Changes to a nanobody against DNA protection during starvation protein

The surface this nanobody covers on DNA protection during starvation protein, from Endozoicomonadaceae, is one face of a helix and the loop that precedes it. Both mix charged side chains with hydrophobic ones.

Target sequence: MSNTIEKLNVVLANANVLFTKLHNYHWHVKGPAFFQLHLKTEEYYTRFATMYDDVAERILQLEGKPLVTLKDILAKATILEEEKTEFSVEYILKSIMADFKEMQMQFQAISADEATDDITRAYTDEQIGLIEKDLWMLKSSL

Starting nanobody: QVQLVETGGGLVQPGGSLRLSCTASGFDVEDDVLTWYRQAPGKQRELVAVIRGEDDYTNYTDSVRGRFTISRDNTKNMVYLQMNSLKPEDTAVYYCNVPVYDSWGQGTQVTVSS

Backbone model:
Amino acid sequence: MSNTIEKLNVVLANANVLFTKLHNYHWHVKGPAFFQLHLKTEEYYTRFATMYDDVAERILQLEGKPLVTLKDILAKATILEEEKTEFSVEYILKSIMADFKEMQMQFQAISADEATDDITRAYTDEQIGLIEKDLWMLKSSL
Amino acid sequence: QVQLVETGGGLVQPGGSLRLSCTASGFDVEDDVLTWYRQAPGKQRELVAVIRGEDDYTNYTDSVRGRFTISRDNTKNMVYLQMNSLKPEDTAVYYCNVPVYDSWGQGTQVTVSS
Repeated sequence: MSNTIEKLNVVLANANVLFTKLHNYHWHVKGPAFFQLHLKTEEYYTRFATMYDDVAERILQLEGKPLVTLKDILAKATILEEEKTEFSVEYILKSIMADFKEMQMQFQAISADEATDDITRAYTDEQIGLIEKDLWMLKSSL
Repeated sequence: QVQLVETGGGLVQPGGSLRLSCTASGFDVEDDVLTWYRQAPGKQRELVAVIRGEDDYTNYTDSVRGRFTISRDNTKNMVYLQMNSLKPEDTAVYYCNVPVYDSWGQGTQVTVSS
């Protein structure tokens, strides 16, 4: 139960970091497929904004405490921030794939834990499926 | 064909050091994100360290920060994990991974014990 909340807080933290990171890519992408990546990164960060809120509210429904400061978010996130503003399209694609794989593994850990309640598991399973589609689309772009 | 092979694991006393190597073939480590993960008995795999392509930016989970160093040698196509000040809590199978190819090595056992 508390282990579920701790894992959800990692997901929450990663969603927040990805929101910022994907905006960086959205603003600074150059080169082949600019229009597609500009639109796709917006689609992604919009989904992570929704995920951030959904996960925080699920934590509250489980009577947990979601992370509420950027300091605590950065301390818990396992996804790296992006400090560069110049990068190739290939770099962006590979970076997003790595981050999405890490997020998928966080969701898989929640889903595989027998202590996870069925409602949280259903949410994480749904997110795993969405991320699998994202990874397929990203890989197809390389 | 993409392949990753981890070597360098072993038995070491607390406070000791080990260097893990990940030999990559089928792609260039210079351009990709590579990660080290570990899995202790009865636990889920956890991220240990990440190195990004292009700029060699590194990051670590808090439990190993300051003790472990990830690096790469592009001419040998290898990624390393230097592990210093080892603790019993570091006992695990260590895996290297390249997410782009959804590829994992077989793992190498690190045991930290008196």

Numbering runs sequentially along each chain and follows no antibody scheme. All structures and outcomes here are computed predictions, plausible but untested by experiment.

The nanobody's CDR2 lies along the target loop from Leu80 to Lys84. CDR1 and CDR3 meet the helix around target Lys94, Ala98 and Lys101, and the framework covers Glu102, Met105 and Ala109 farther along. Each mutant is built on the current lead and compared with it, beginning with the starting sequence.

The first mutant combines Asp32→Lys in CDR1 with Glu54→Thr in CDR2, and by the model's reckoning it is a far weaker binder. In the lead, these acids form salt bridges with target Lys94 and Lys84 respectively. The mutant has no reliable pose. Removing both acids and putting a positive charge by Lys94 is a plausible cause, though the two effects cannot be separated.

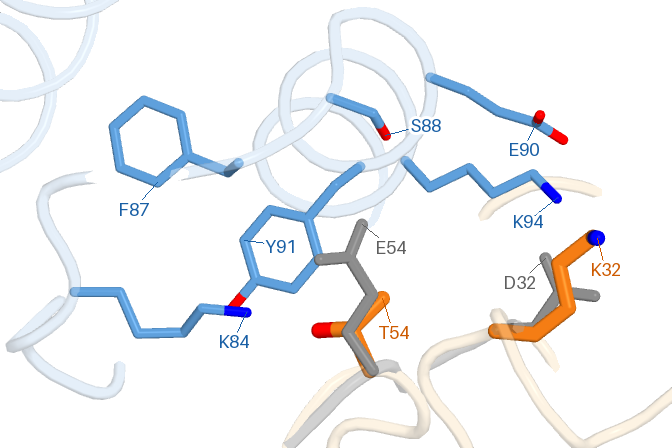
Asp32→Lys and Glu54→Thr laid onto the lead's pose near target Lys84, Tyr91 and Lys94, with old side chains gray, new ones orange and target residues blue. Here and below, any dashes link polar atoms that lie close in one sampled model; the discussion ignores those that don't recur across predictions.

Under Asp32→Glu and Val100→Tyr, predicted binding is better. Glu32 keeps the salt bridge to target Lys94. In CDR3, Val100 rests against that same lysine, whereas Tyr100 reaches target Met97, Lys139 and the C-terminal Leu142. The ring probably buries more hydrophobic surface, but neither change is tested alone. Both carry forward into the new lead.

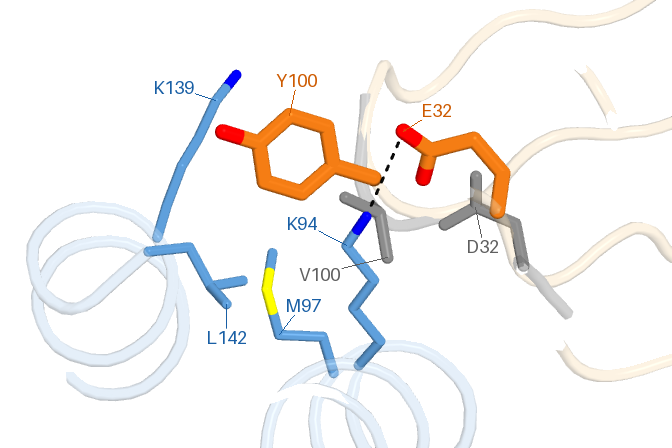
Asp32→Glu and Val100→Tyr with target Lys94, Met97, Lys139 and Leu142.

With Asn59→Arg in CDR2, the modelled complex seems more loosely bound. Asn59 lies against target Leu80 and hydrogen-bonds to the backbone of Glu81. Arginine stays on Leu80 but bonds to the backbone of Leu74 instead. Binder Asp62 gains a salt bridge to target Lys76, while binder Asp55 loses one to Lys84. The longer side chain may fit this loop less well, and the lead stands.

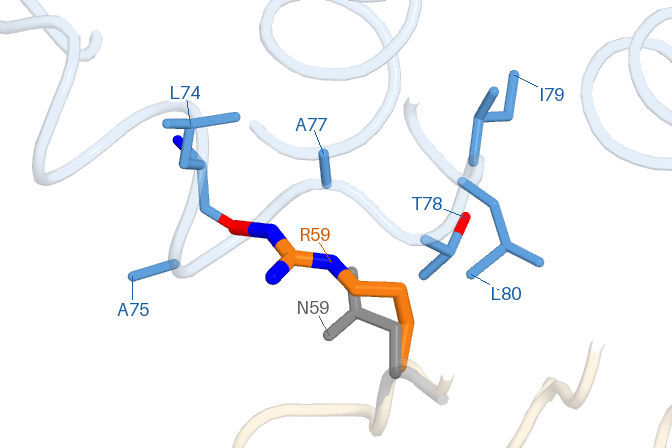
Asn59→Arg beside target Leu74, Thr78 and Leu80, with the old binder laid onto the new pose.

The mutant bearing Glu54→Tyr and, in CDR3, Pro99→Tyr is predicted to engage the target far less tightly than the current lead. Glu54 in the lead pairs with target Lys84, hydrogen-bonds to Ser88 and leans on Tyr91, while Pro99 sits on Ala98. No dependable pose emerges with the tyrosines. Lost polar contacts, added bulk or a loosened CDR3 could each contribute.

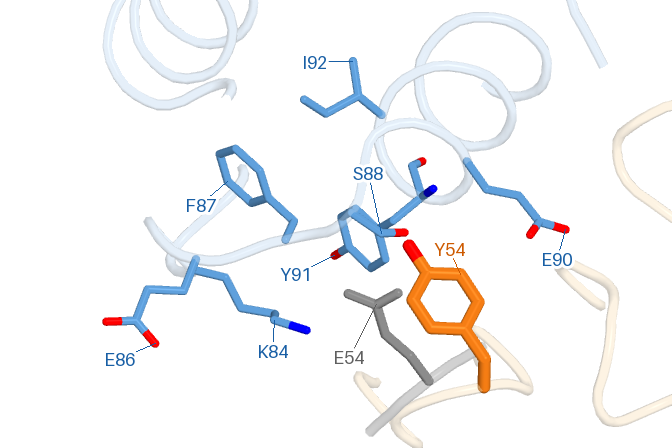
Glu54→Tyr laid onto the lead's pose near target Lys84, Ser88 and Tyr91.

If Glu54→Leu and Asn59→Thr go ahead together, the current lead is expected to remain the better binder. Leu54 finds no lasting contact with the target, and Thr59 keeps Leu80 but lacks the bond to the Glu81 backbone. Each change gives up polar contacts, so either could account for the loss.

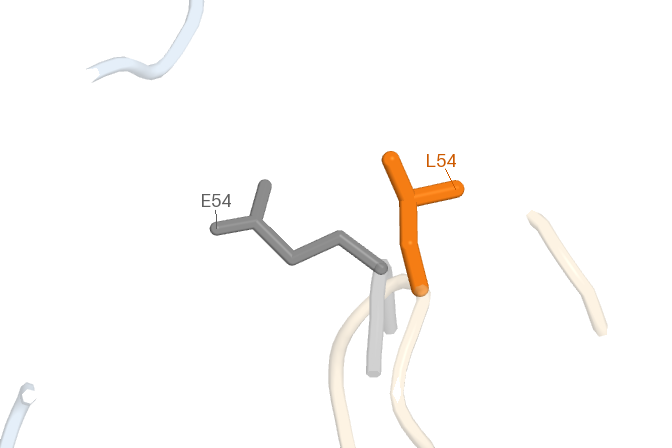
Glu54→Leu, with the old binder laid onto the new pose and no target residue close enough to draw.

For the mutant carrying Tyr57→Thr in CDR2, the computed association is favored over that of the lead. Both side chains rest against target Lys84, so the ring is dispensable for that contact. Binder Arg52 meanwhile loses its salt bridge to target Glu82 and its hydrogen bond to Tyr91. The contacts do not explain the gain. Thr57 joins the lead.

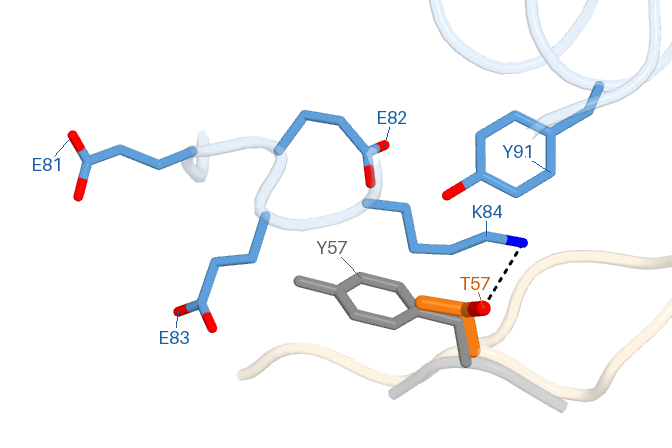
Tyr57→Thr beside target Glu82, Lys84 and Tyr91.

By the model's reckoning, the Asn59→Leu mutant is a weaker binder than the current lead. Leucine touches target Ala77, Thr78 and Leu80, but its side chain cannot hydrogen-bond to Glu81. The pose shifts, and binder Asp31 and Val33 come away from target Lys94. Every replacement tried at position 59 loses the Glu81 bond, which suggests that it helps seat the nanobody on the loop.

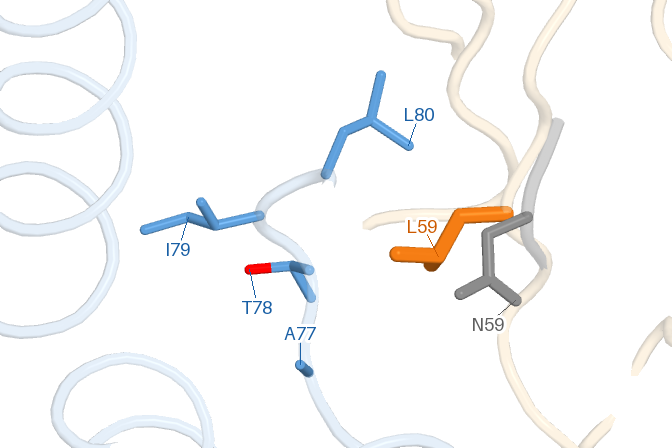
Asn59→Leu against target Ala77, Thr78 and Leu80, with the old binder laid onto the new pose.

Under Tyr100→Arg, predicted binding is much worse. Arginine still touches target Met97 and Leu142, but it gives up the packing and backbone hydrogen bond that Tyr100 makes with Lys139, and it brings a positive charge near Lys94. Binder Glu54 also loses its salt bridge to target Lys84. A hydrophobic patch bordered by lysines appears to suit a neutral ring better than a cation.

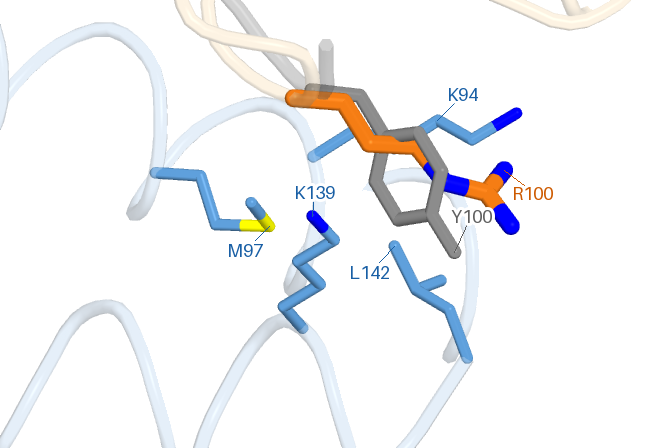
Tyr100→Arg among target Lys94, Met97, Lys139 and Leu142.

With Glu54→Ile alone, the modelled complex seems far more loosely bound. Isoleucine keeps the contact with target Tyr91 but can neither pair with Lys84 nor hydrogen-bond to Ser88. Binder Thr57 also leaves Lys84, and Arg52 regains its bonds to target Glu82 and Tyr91 without rescuing the mutant. In this lead, position 54 seems to need more than hydrophobic packing.

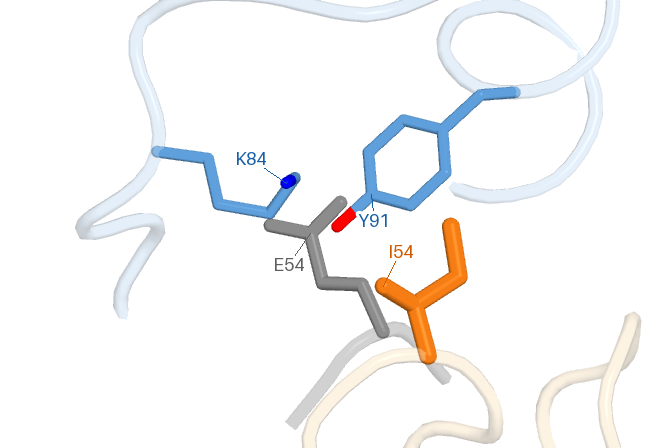
Glu54→Ile near target Lys84 and Tyr91, with the old binder laid onto the new pose.

The mutant bearing Asp102→Asn in CDR3 is predicted to engage the target much less tightly. The amide is nearly the same shape as the acid, but reduces a salt bridge with target Lys101 to a hydrogen bond. Binder Asp31 and Val33 also lose hold of target Lys94, and Leu47 leaves Leu80. The penalty may reflect this wider rearrangement as much as the missing charge.

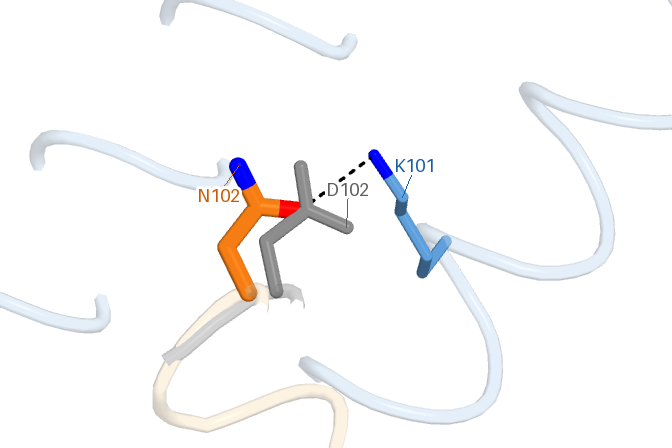
Asp102→Asn beside target Lys101.

If Glu32→Ser goes ahead, the current lead is expected to be the better binder by a wide margin. Serine is short and neutral, and makes no sustained contact where glutamate pairs with target Lys94. The pose shifts, taking binder Asp31 and Val33 off that lysine too. The acid at position 32 probably anchors CDR1 to the helix.

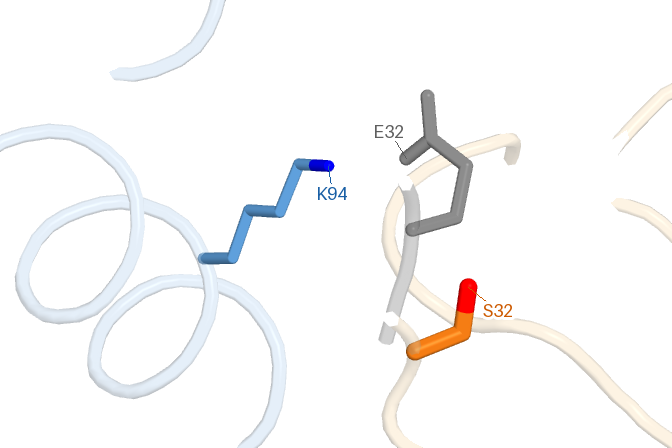
Glu32→Ser near target Lys94.

For the mutant carrying Glu54→Phe, the computed association is disfavored relative to the lead. Like isoleucine, phenylalanine lies against target Tyr91 and forfeits the bonds to Lys84 and Ser88. The setback is smaller, perhaps because one aromatic ring fits better against another, but glutamate stays.

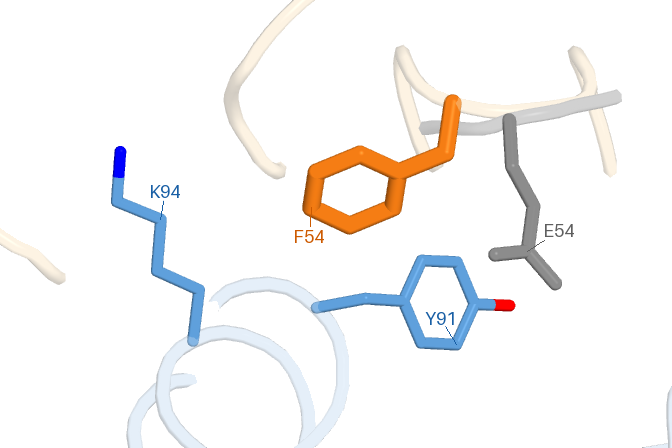
Glu54→Phe near target Tyr91 and Lys94, with the old binder laid onto the new pose.

By the model's reckoning, a mutant with both Glu32→Arg and Arg52→Phe is a far weaker binder. The first change reverses the charge facing target Lys94. The second removes a CDR2 side chain that lies on target Tyr91 and hydrogen-bonds to Ser95. The model settles on no credible pose. This fits a need for an acid at position 32, but leaves the effect of Phe52 unknown.

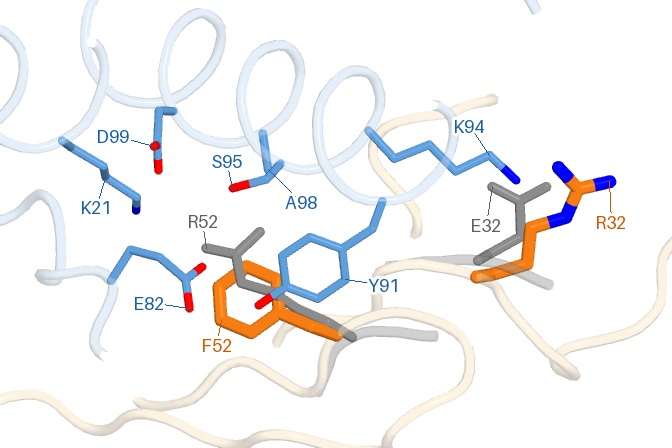
Glu32→Arg and Arg52→Phe laid onto the lead's pose near target Tyr91, Lys94 and Ser95.

Under Val50→Trp in CDR2, predicted binding is much worse. Valine only grazes target Leu80, and tryptophan makes fuller contact. However, binder Leu47 loses Leu80, and binder Glu54 and Thr57 lose their contacts with Lys84. The large ring seems to gain its own packing by displacing its neighbors.

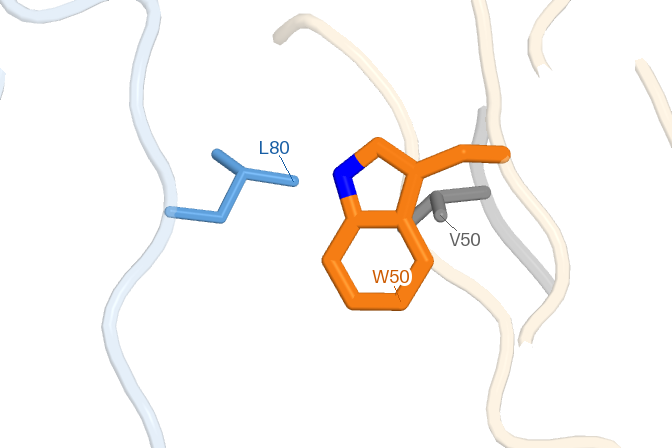
Val50→Trp against target Leu80.

With Asp31→Leu in CDR1 and Tyr100→Thr, the modelled complex seems more loosely bound. Leu31 just brushes target Lys94, without the backbone hydrogen bond seen for Asp31. Thr100 only skims the Met97, Lys139 and Leu142 patch that tyrosine covers. Losing the ring is a likely contributor, although the change at position 31 may share the cost.

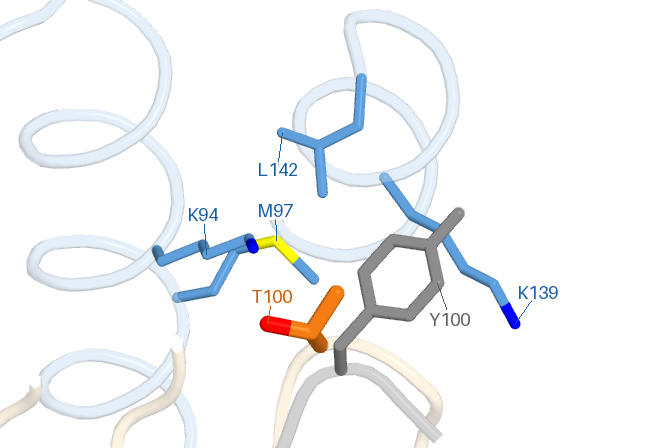
Tyr100→Thr near target Lys94, Met97, Lys139 and Leu142.

The mutant bearing Arg52→Lys is predicted to engage the target far more tightly than the current lead. Lysine keeps the packing on target Tyr91 and Ser95 and the hydrogen bond to Ser95, and it adds a salt bridge to Glu82. Like arginine, it sits near the positive Lys21. Its slimmer tip may fit this site better, since the bridge alone is an incomplete explanation: Arg52 also reaches Glu82 in some weaker mutants. Binder Glu54 loses its bonds to target Lys84 and Ser88, so these are apparently dispensable here. Lys52 carries forward.

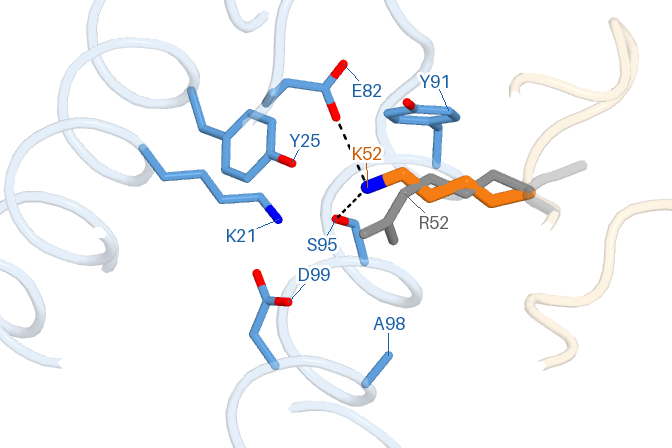
Arg52→Lys among target Lys21, Glu82, Tyr91 and Ser95.

If Asp31→Thr goes ahead, the current lead is expected to be roughly matched as a binder. In this lead Asp31 makes only glancing contact with target Glu90 and Lys94. Thr31 restores a backbone hydrogen bond to Lys94, and binder Glu54 recovers its bonds to target Lys84 and the Ser88 backbone. These extra contacts bring no clear gain, and Asp31 stays.

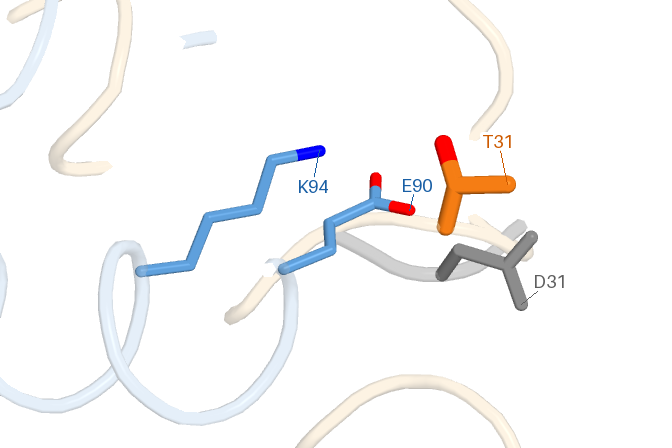
Asp31→Thr near target Glu90 and Lys94.

For the mutant carrying Asp102→Asn, now made alongside Lys52, the computed association is on par with the lead's. The salt bridge to target Lys101 again becomes a hydrogen bond, but this time the rest of the interface holds. Lys52 may steady the pose enough to make this charge optional. The lead keeps Asp102.

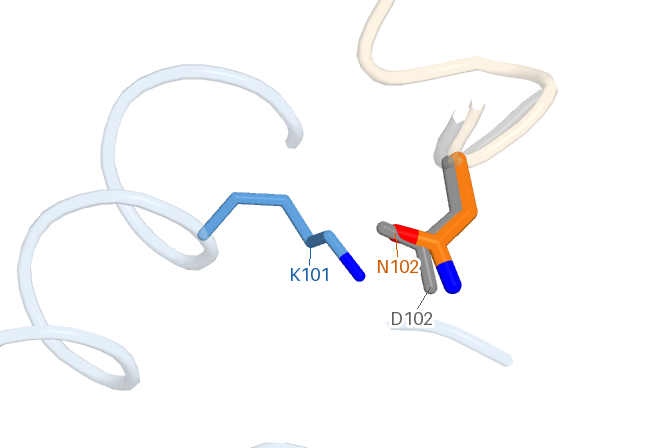
Asp102→Asn beside target Lys101.

The best design overall carries Asp32→Glu, Arg52→Lys, Tyr57→Thr and Val100→Tyr. It is predicted to bind far better than the starting nanobody, and its interface is modelled with confidence.

Final nanobody: QVQLVETGGGLVQPGGSLRLSCTASGFDVEDEVLTWYRQAPGKQRELVAVIKGEDDTTNYTDSVRGRFTISRDNTKNMVYLQMNSLKPEDTAVYYCNVPYYDSWGQGTQVTVSS

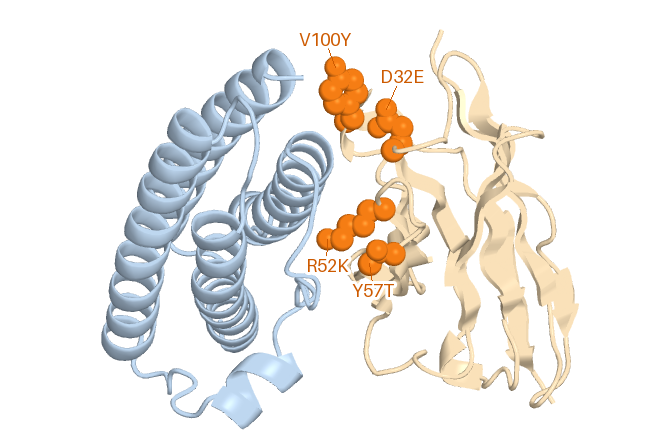
The whole final complex, with the target pale blue, the binder pale orange and the side chains that differ from the start as orange spheres.

On the helical side of this target, the predictions favor an acid at binder position 32 to pair with target Lys94, and a large neutral ring at 100 to cover Met97, Lys139 and Leu142. Toward the loop, they favor lysine at 52 between target Glu82, Tyr91 and Ser95, threonine over tyrosine at 57, and asparagine at 59 to bond with the Glu81 backbone. Binder Tyr37, Arg45 and Trp104 cover target Met105, Leu47 covers Leu80, and Asp55 pairs with Lys84, though none of these is varied.

The predictions argue for keeping Glu54, with the caveat that every replacement predates Lys52 and the best design shows no firm contact there. Asp102 looks worth keeping too, although its charge matters in only one of the two leads tested, and position 31 tolerates threonine. The changes to avoid are positive charge near target Lys94, tryptophan at position 50, and hydrophobic replacements for the polar side chains at 54 and 59.